Shaping a Minibinder for a Bacterial DUF4375 Protein

How does a small helical protein grip a surface where greasy and charged groups lie side by side? The site on this bacterial DUF4375 domain-containing protein mixes aromatic rings, acids, bases and exposed backbone, and a binder must repay the cost of displacing water from each polar group it covers. All structures and binding effects described here are computed, and none has been measured.

The target sequence: MQLIEIEPYFWELYEDSENIYLNVCINMSAVSWAKTICLDKQTIQQYQTQGKGFIDDLAKRIESSQFRKDYERFYSFPDASAEQKEGMLLAFNEYRAKQNLSHLT

The starting 80-residue minibinder: SAREEVVALLLYAIRLGEQPENRKENIQIIVDEFRLFSKEQQAMFRYNVKENIPFFKKNGVMSQNVIEFLEELLKVLLKQ

Each design is compared with the parent sequence, meaning the best one so far. Mutations always refer to the binder.

1. Does Y12->E improve predicted binding? No, it makes it far worse. In the parent sequence, this helix 1 tyrosine lies against target F92 and R96 and hydrogen-bonds to N93. The glutamate design cannot be placed reliably, which suggests that a negative charge near the arginine is no substitute for the ring.

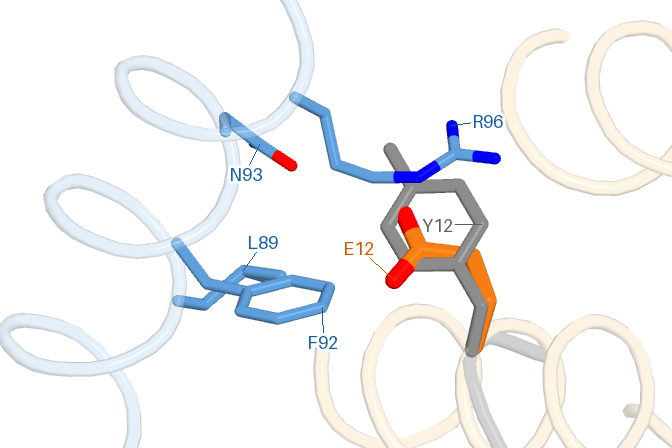
Y12->E laid onto the parent's pose, with the old side chain gray, the new one orange, and target L89, F92, N93 and R96 blue. Each close-up shows one of several predicted models, with close polar atoms joined by dashes; the discussion ignores those that don't recur across predictions.

2. Will Q19->D/E33->W let the binder engage the target more strongly? No, far less strongly, by prediction. Binder Q19, in a loop, rests on target E86 and L89, while binder E33, in helix 2, forms a salt bridge with target R96. No dependable complex emerges. Repulsion between acids or the missing bridge could be responsible, and this pairing cannot separate them.

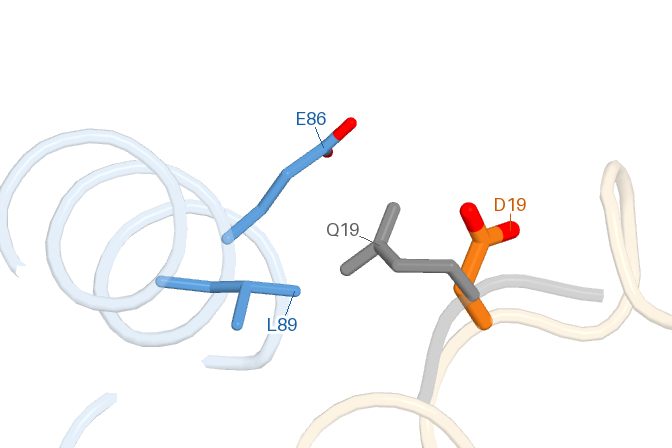
Q19->D beside target E86 and L89.

3. Would the F55->I design bind less well than the parent sequence? Yes, it is predicted to bind far less well. From helix 3, the phenylalanine covers target M28, V31 and W33. With isoleucine the docking becomes uncertain, perhaps because a shorter, branched side chain cannot span that patch.

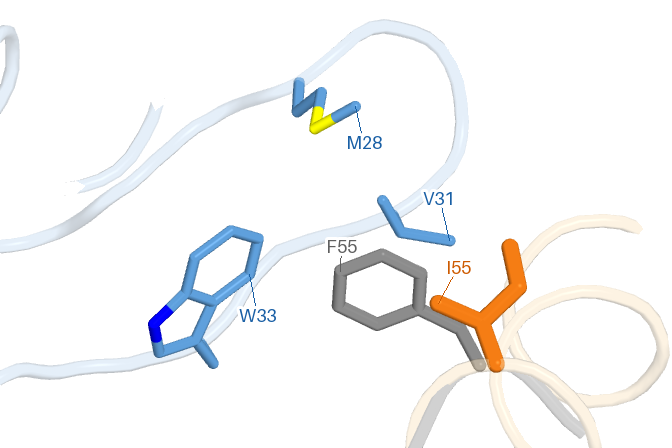
F55->I laid onto the parent's pose, with target M28, V31 and W33.

4. Is the F56->L design likely to gain or lose affinity? Likely neither; predicted affinity holds. This helix 3 ring leans on target W33, which leucine only grazes. New contacts may compensate, as binder L10 meets target S32 and binder E18 pairs with target K85. The mutation is not kept.

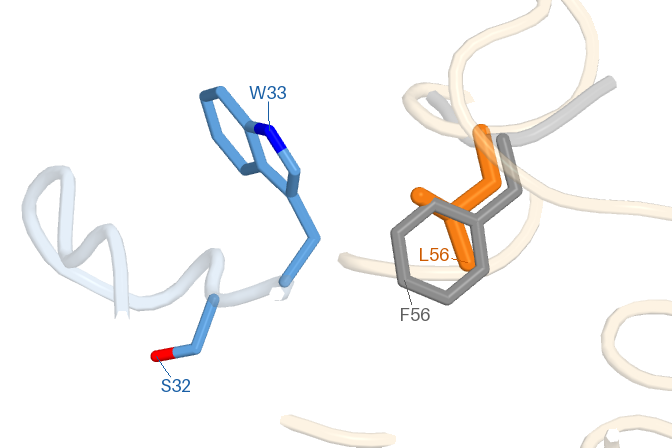
F56->L near target S32 and W33.

5. Does M62->W improve binding? No, modelled binding gets worse. Both side chains reach target W33 from a binder loop, but the neighbouring binder V61 loses its own contact with that ring. The bulkier tryptophan may crowd it out.

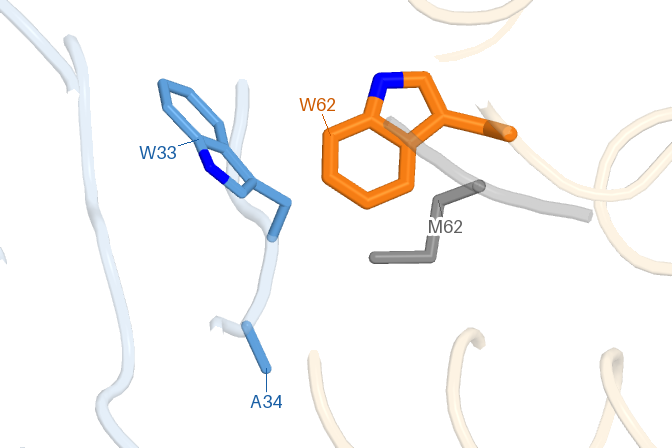
M62->W with target W33 and A34.

6. Will F55->Y give a stronger hold on the target? No, the predicted hold is weaker. Tyrosine meets target M28, V31 and W33 just as phenylalanine does, so the contacts do not explain the loss.

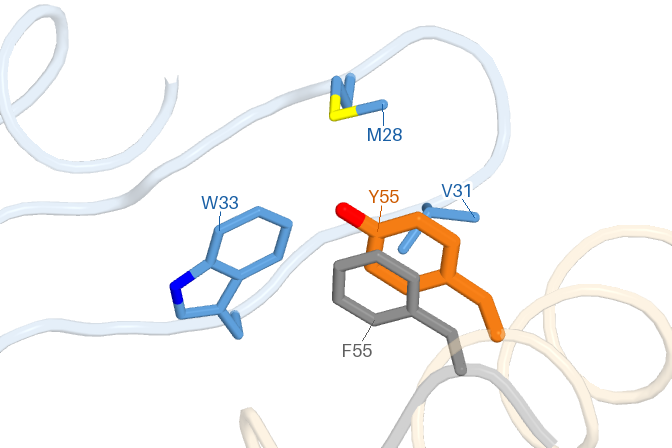
F55->Y beside target M28, V31 and W33.

7. Would the V7->M design bind less well than the parent sequence? Yes, far less well in the model. This helix 1 valine only brushes target N27 and S32, yet methionine leaves the binder without a reliable placement. A lightly contacting position may still lack room for a longer side chain.

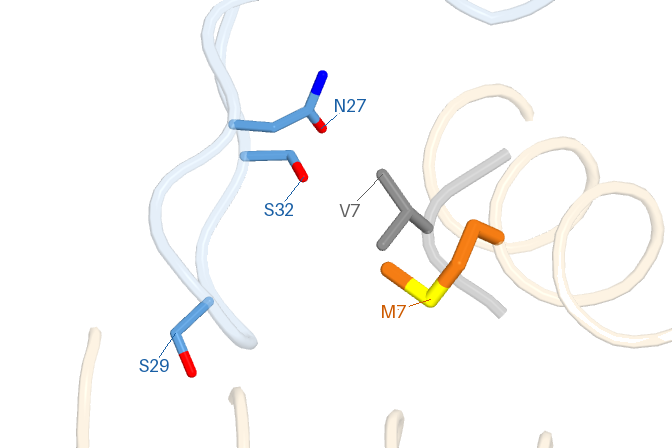
V7->M near target N27, S29 and S32.

8. Should we expect I14->R to gain or lose affinity? It is predicted to lose. The helix 1 isoleucine hardly reaches target S32 and W33, whereas arginine hydrogen-bonds to the S32 backbone and lies against W33. Binder F56 also gains target V31. However, binder R15 loses its hydrogen bond to target Y14, binder N52 its bond to the S32 backbone, and binder V61 its contact with W33. These losses seem to outweigh the gains.

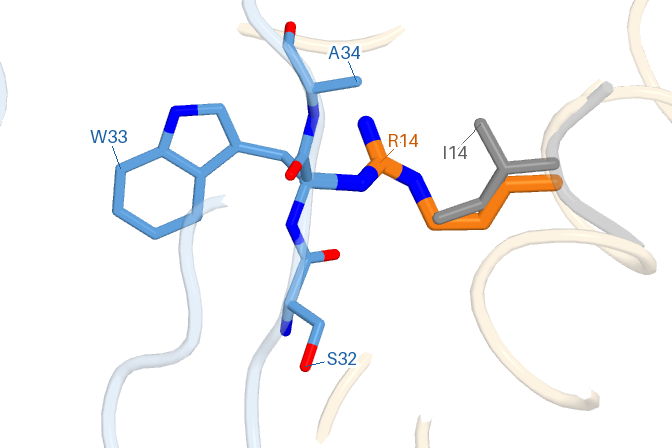
I14->R with target S32, W33 and A34.

9. Does Q19->L improve binding? Yes, predicted binding improves. Leucine touches the same target residues as glutamine, E86 and L89, and plausibly suits their hydrocarbon portions better. The gain comes even though binder F55 slips off target M28 and binder V61 off target W33. This design becomes the parent sequence.

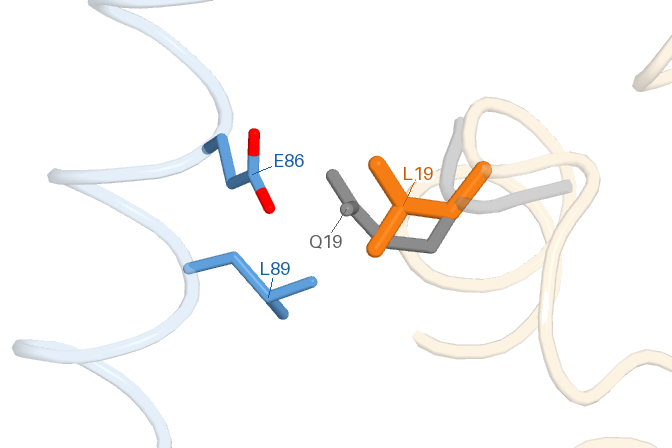
Q19->L beside target E86 and L89.

10. Will Y12->R/N48->D let the binder engage more strongly? No, computed binding is far weaker. The pair removes the ring that meets target F92, N93 and R96, and puts a charge where helix 3 touches target A30. No trustworthy arrangement results. Losing the tyrosine is a likely cause, given design 1, but neither mutation is tested alone.

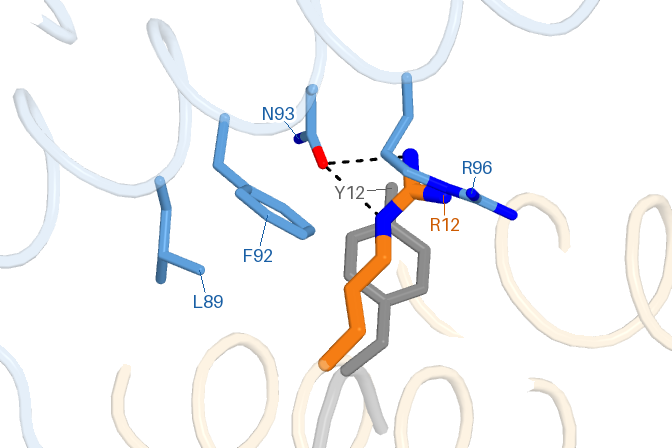
Y12->R with target L89, F92, N93 and R96.

11. Would the E5->H design bind less well than the parent sequence? Yes, the predicted loss is large. This helix 1 glutamate only skims target Y9, and the histidine design has no well-defined position on the target. So faint a contact does not account for the result.

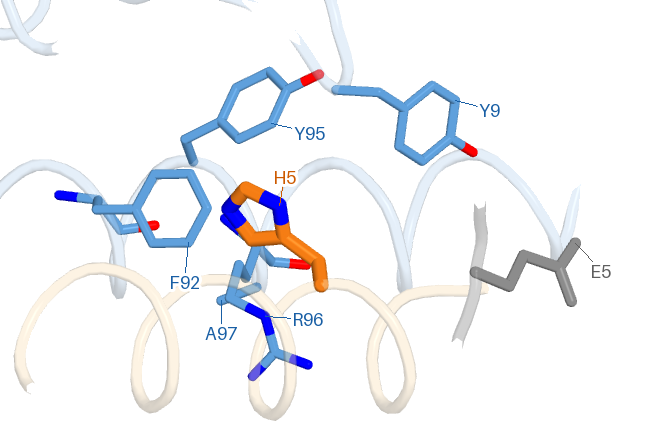
E5->H laid onto the parent's pose, with target Y9, F92, Y95, R96 and A97.

12. Is F55->Y likely to gain or lose affinity now that the binder carries L19? Likely neither; computed affinity is about level. Either ring contacts target V31 and W33, and the parent sequence keeps phenylalanine. Set beside design 6, this suggests that a mutation's cost depends on the surrounding sequence.

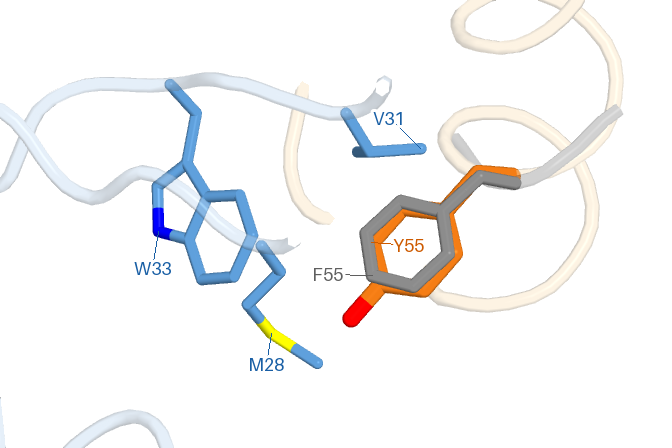
F55->Y near target M28, V31 and W33.

13. Does N48->S improve binding? No, it is predicted to be roughly neutral. The helix 3 asparagine rests against target A30, while serine hydrogen-bonds to that residue's backbone. The trade appears even, and it is not carried forward.

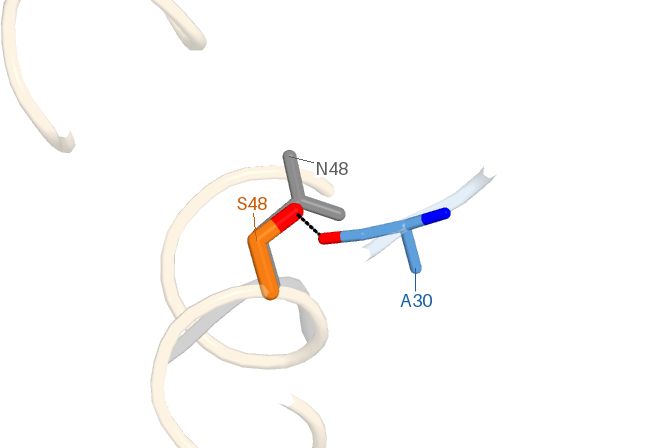
N48->S beside target A30.

14. Will F55->L strengthen the binder's grip? No, the modelled grip is far weaker. Without the ring against target V31 and W33, no convincing complex forms. Leucine, like isoleucine, is hydrophobic, so the position seems to need a flat aromatic face as well.

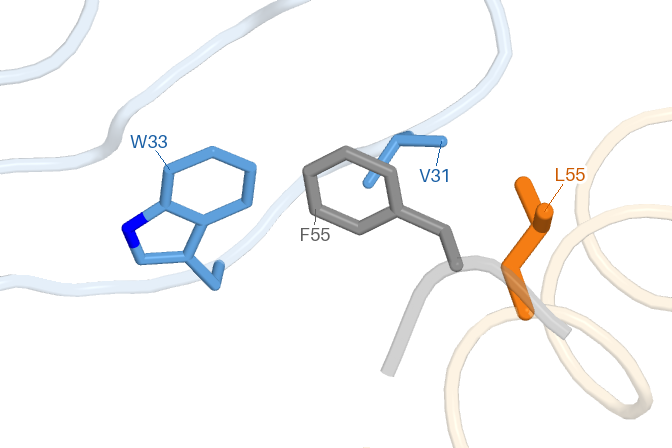
F55->L with target V31 and W33.

15. Would the N52->S design bind less well than the parent sequence? No, it is predicted to bind better. The helix 3 asparagine hydrogen-bonds to the backbone of target A30 and S32 and touches V31, while serine scarcely reaches A30 and V31. Meanwhile binder F55 regains target M28, and binder F56 picks up V31. A smaller residue may let those rings settle closer. S52 joins L19 in the parent sequence.

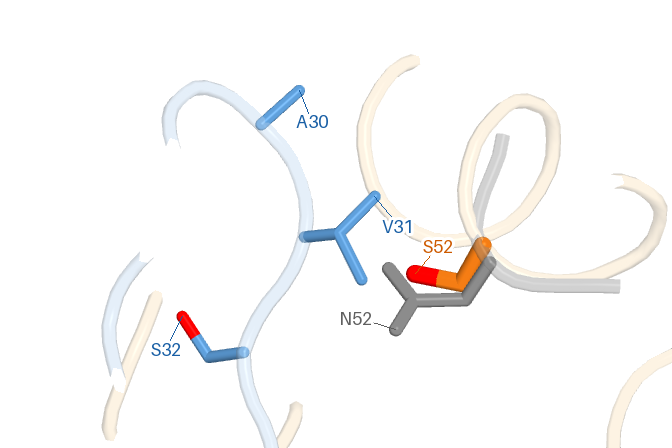
N52->S near target A30, V31 and S32.

16. Is the E5->Y/N48->I design likely to gain or lose affinity? It is expected to lose a great deal. In the parent sequence, binder E5 grazes target Y9 and binder N48 meets target A30. The new design's placement is too uncertain to interpret. Design 11 casts suspicion on position 5, but the isoleucine could also contribute.

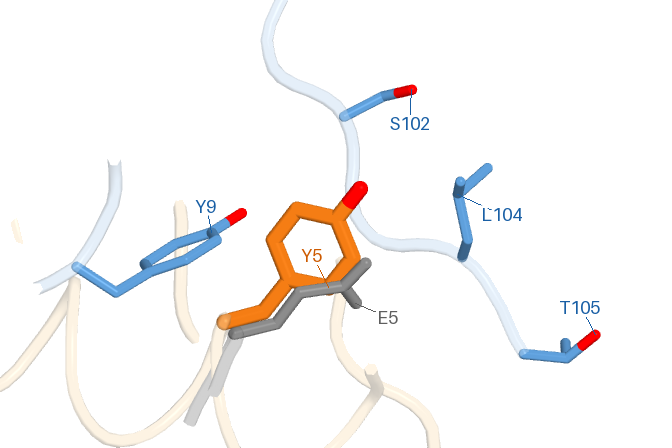
E5->Y with target Y9, S102, L104 and T105.

17. Does I14->Q/L19->F improve binding? Yes, by prediction, and both mutations are kept. Where isoleucine makes only glancing contact, glutamine hydrogen-bonds to the backbone of target S32 and lies against W33. Phenylalanine keeps leucine's contacts with target E86 and L89 and adds K85. Binder V61 returns to target W33. Binder R15 gives up a contact with target L89 but, unlike in design 8, keeps its bond to target Y14. Either mutation, or both, could supply the gain.

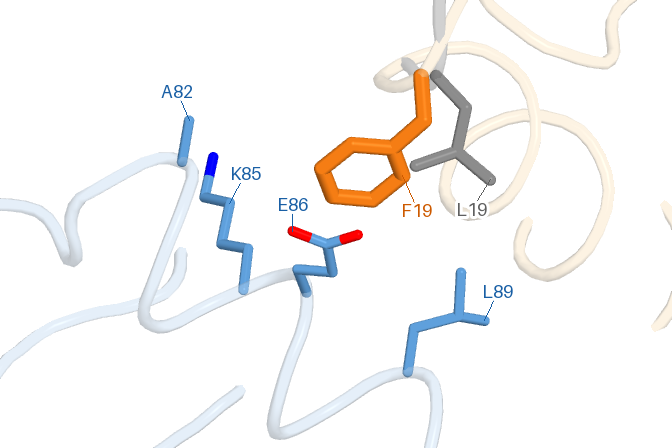
L19->F beside target A82, K85, E86 and L89.

The best design overall carries I14->Q/Q19->F/N52->S. It is predicted to bind far better than the start, and its interface is modelled with confidence.

Its sequence: SAREEVVALLLYAQRLGEFPENRKENIQIIVDEFRLFSKEQQAMFRYNVKESIPFFKKNGVMSQNVIEFLEELLKVLLKQ

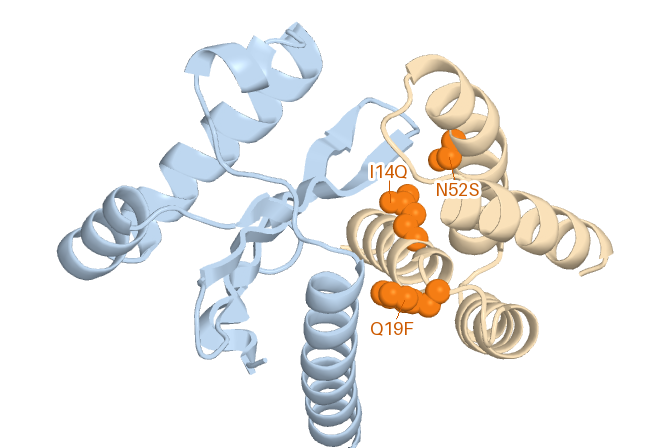
The whole final complex, with the target pale blue, the binder pale orange, and side chains that differ from the start as orange spheres.

What, then, does this target want? The predictions favor hydrophobic cover for target M28, V31 and W33, supplied by binder L11, F55, F56, V61 and M62. Phenylalanine is the safest choice at binder position 55, while 56 tolerates leucine. Nearby, a small serine is preferred to asparagine at 52, and either serves at 48.

Along the target's helix, the predictions favor tyrosine at binder position 12 and a nonpolar residue at 19, either leucine or, together with glutamine at 14, phenylalanine. Binder R15, E18 and E33 form salt bridges with target E12, K85 and R96, respectively, though none is tested alone.

In the binder, the predictions argue against a charge at 12, aliphatic replacements at 55, arginine at 14, extra bulk at 7 or 62, and a ring in place of the glutamate at 5. They also favor judging each new hydrogen bond by what happens to the contacts around it.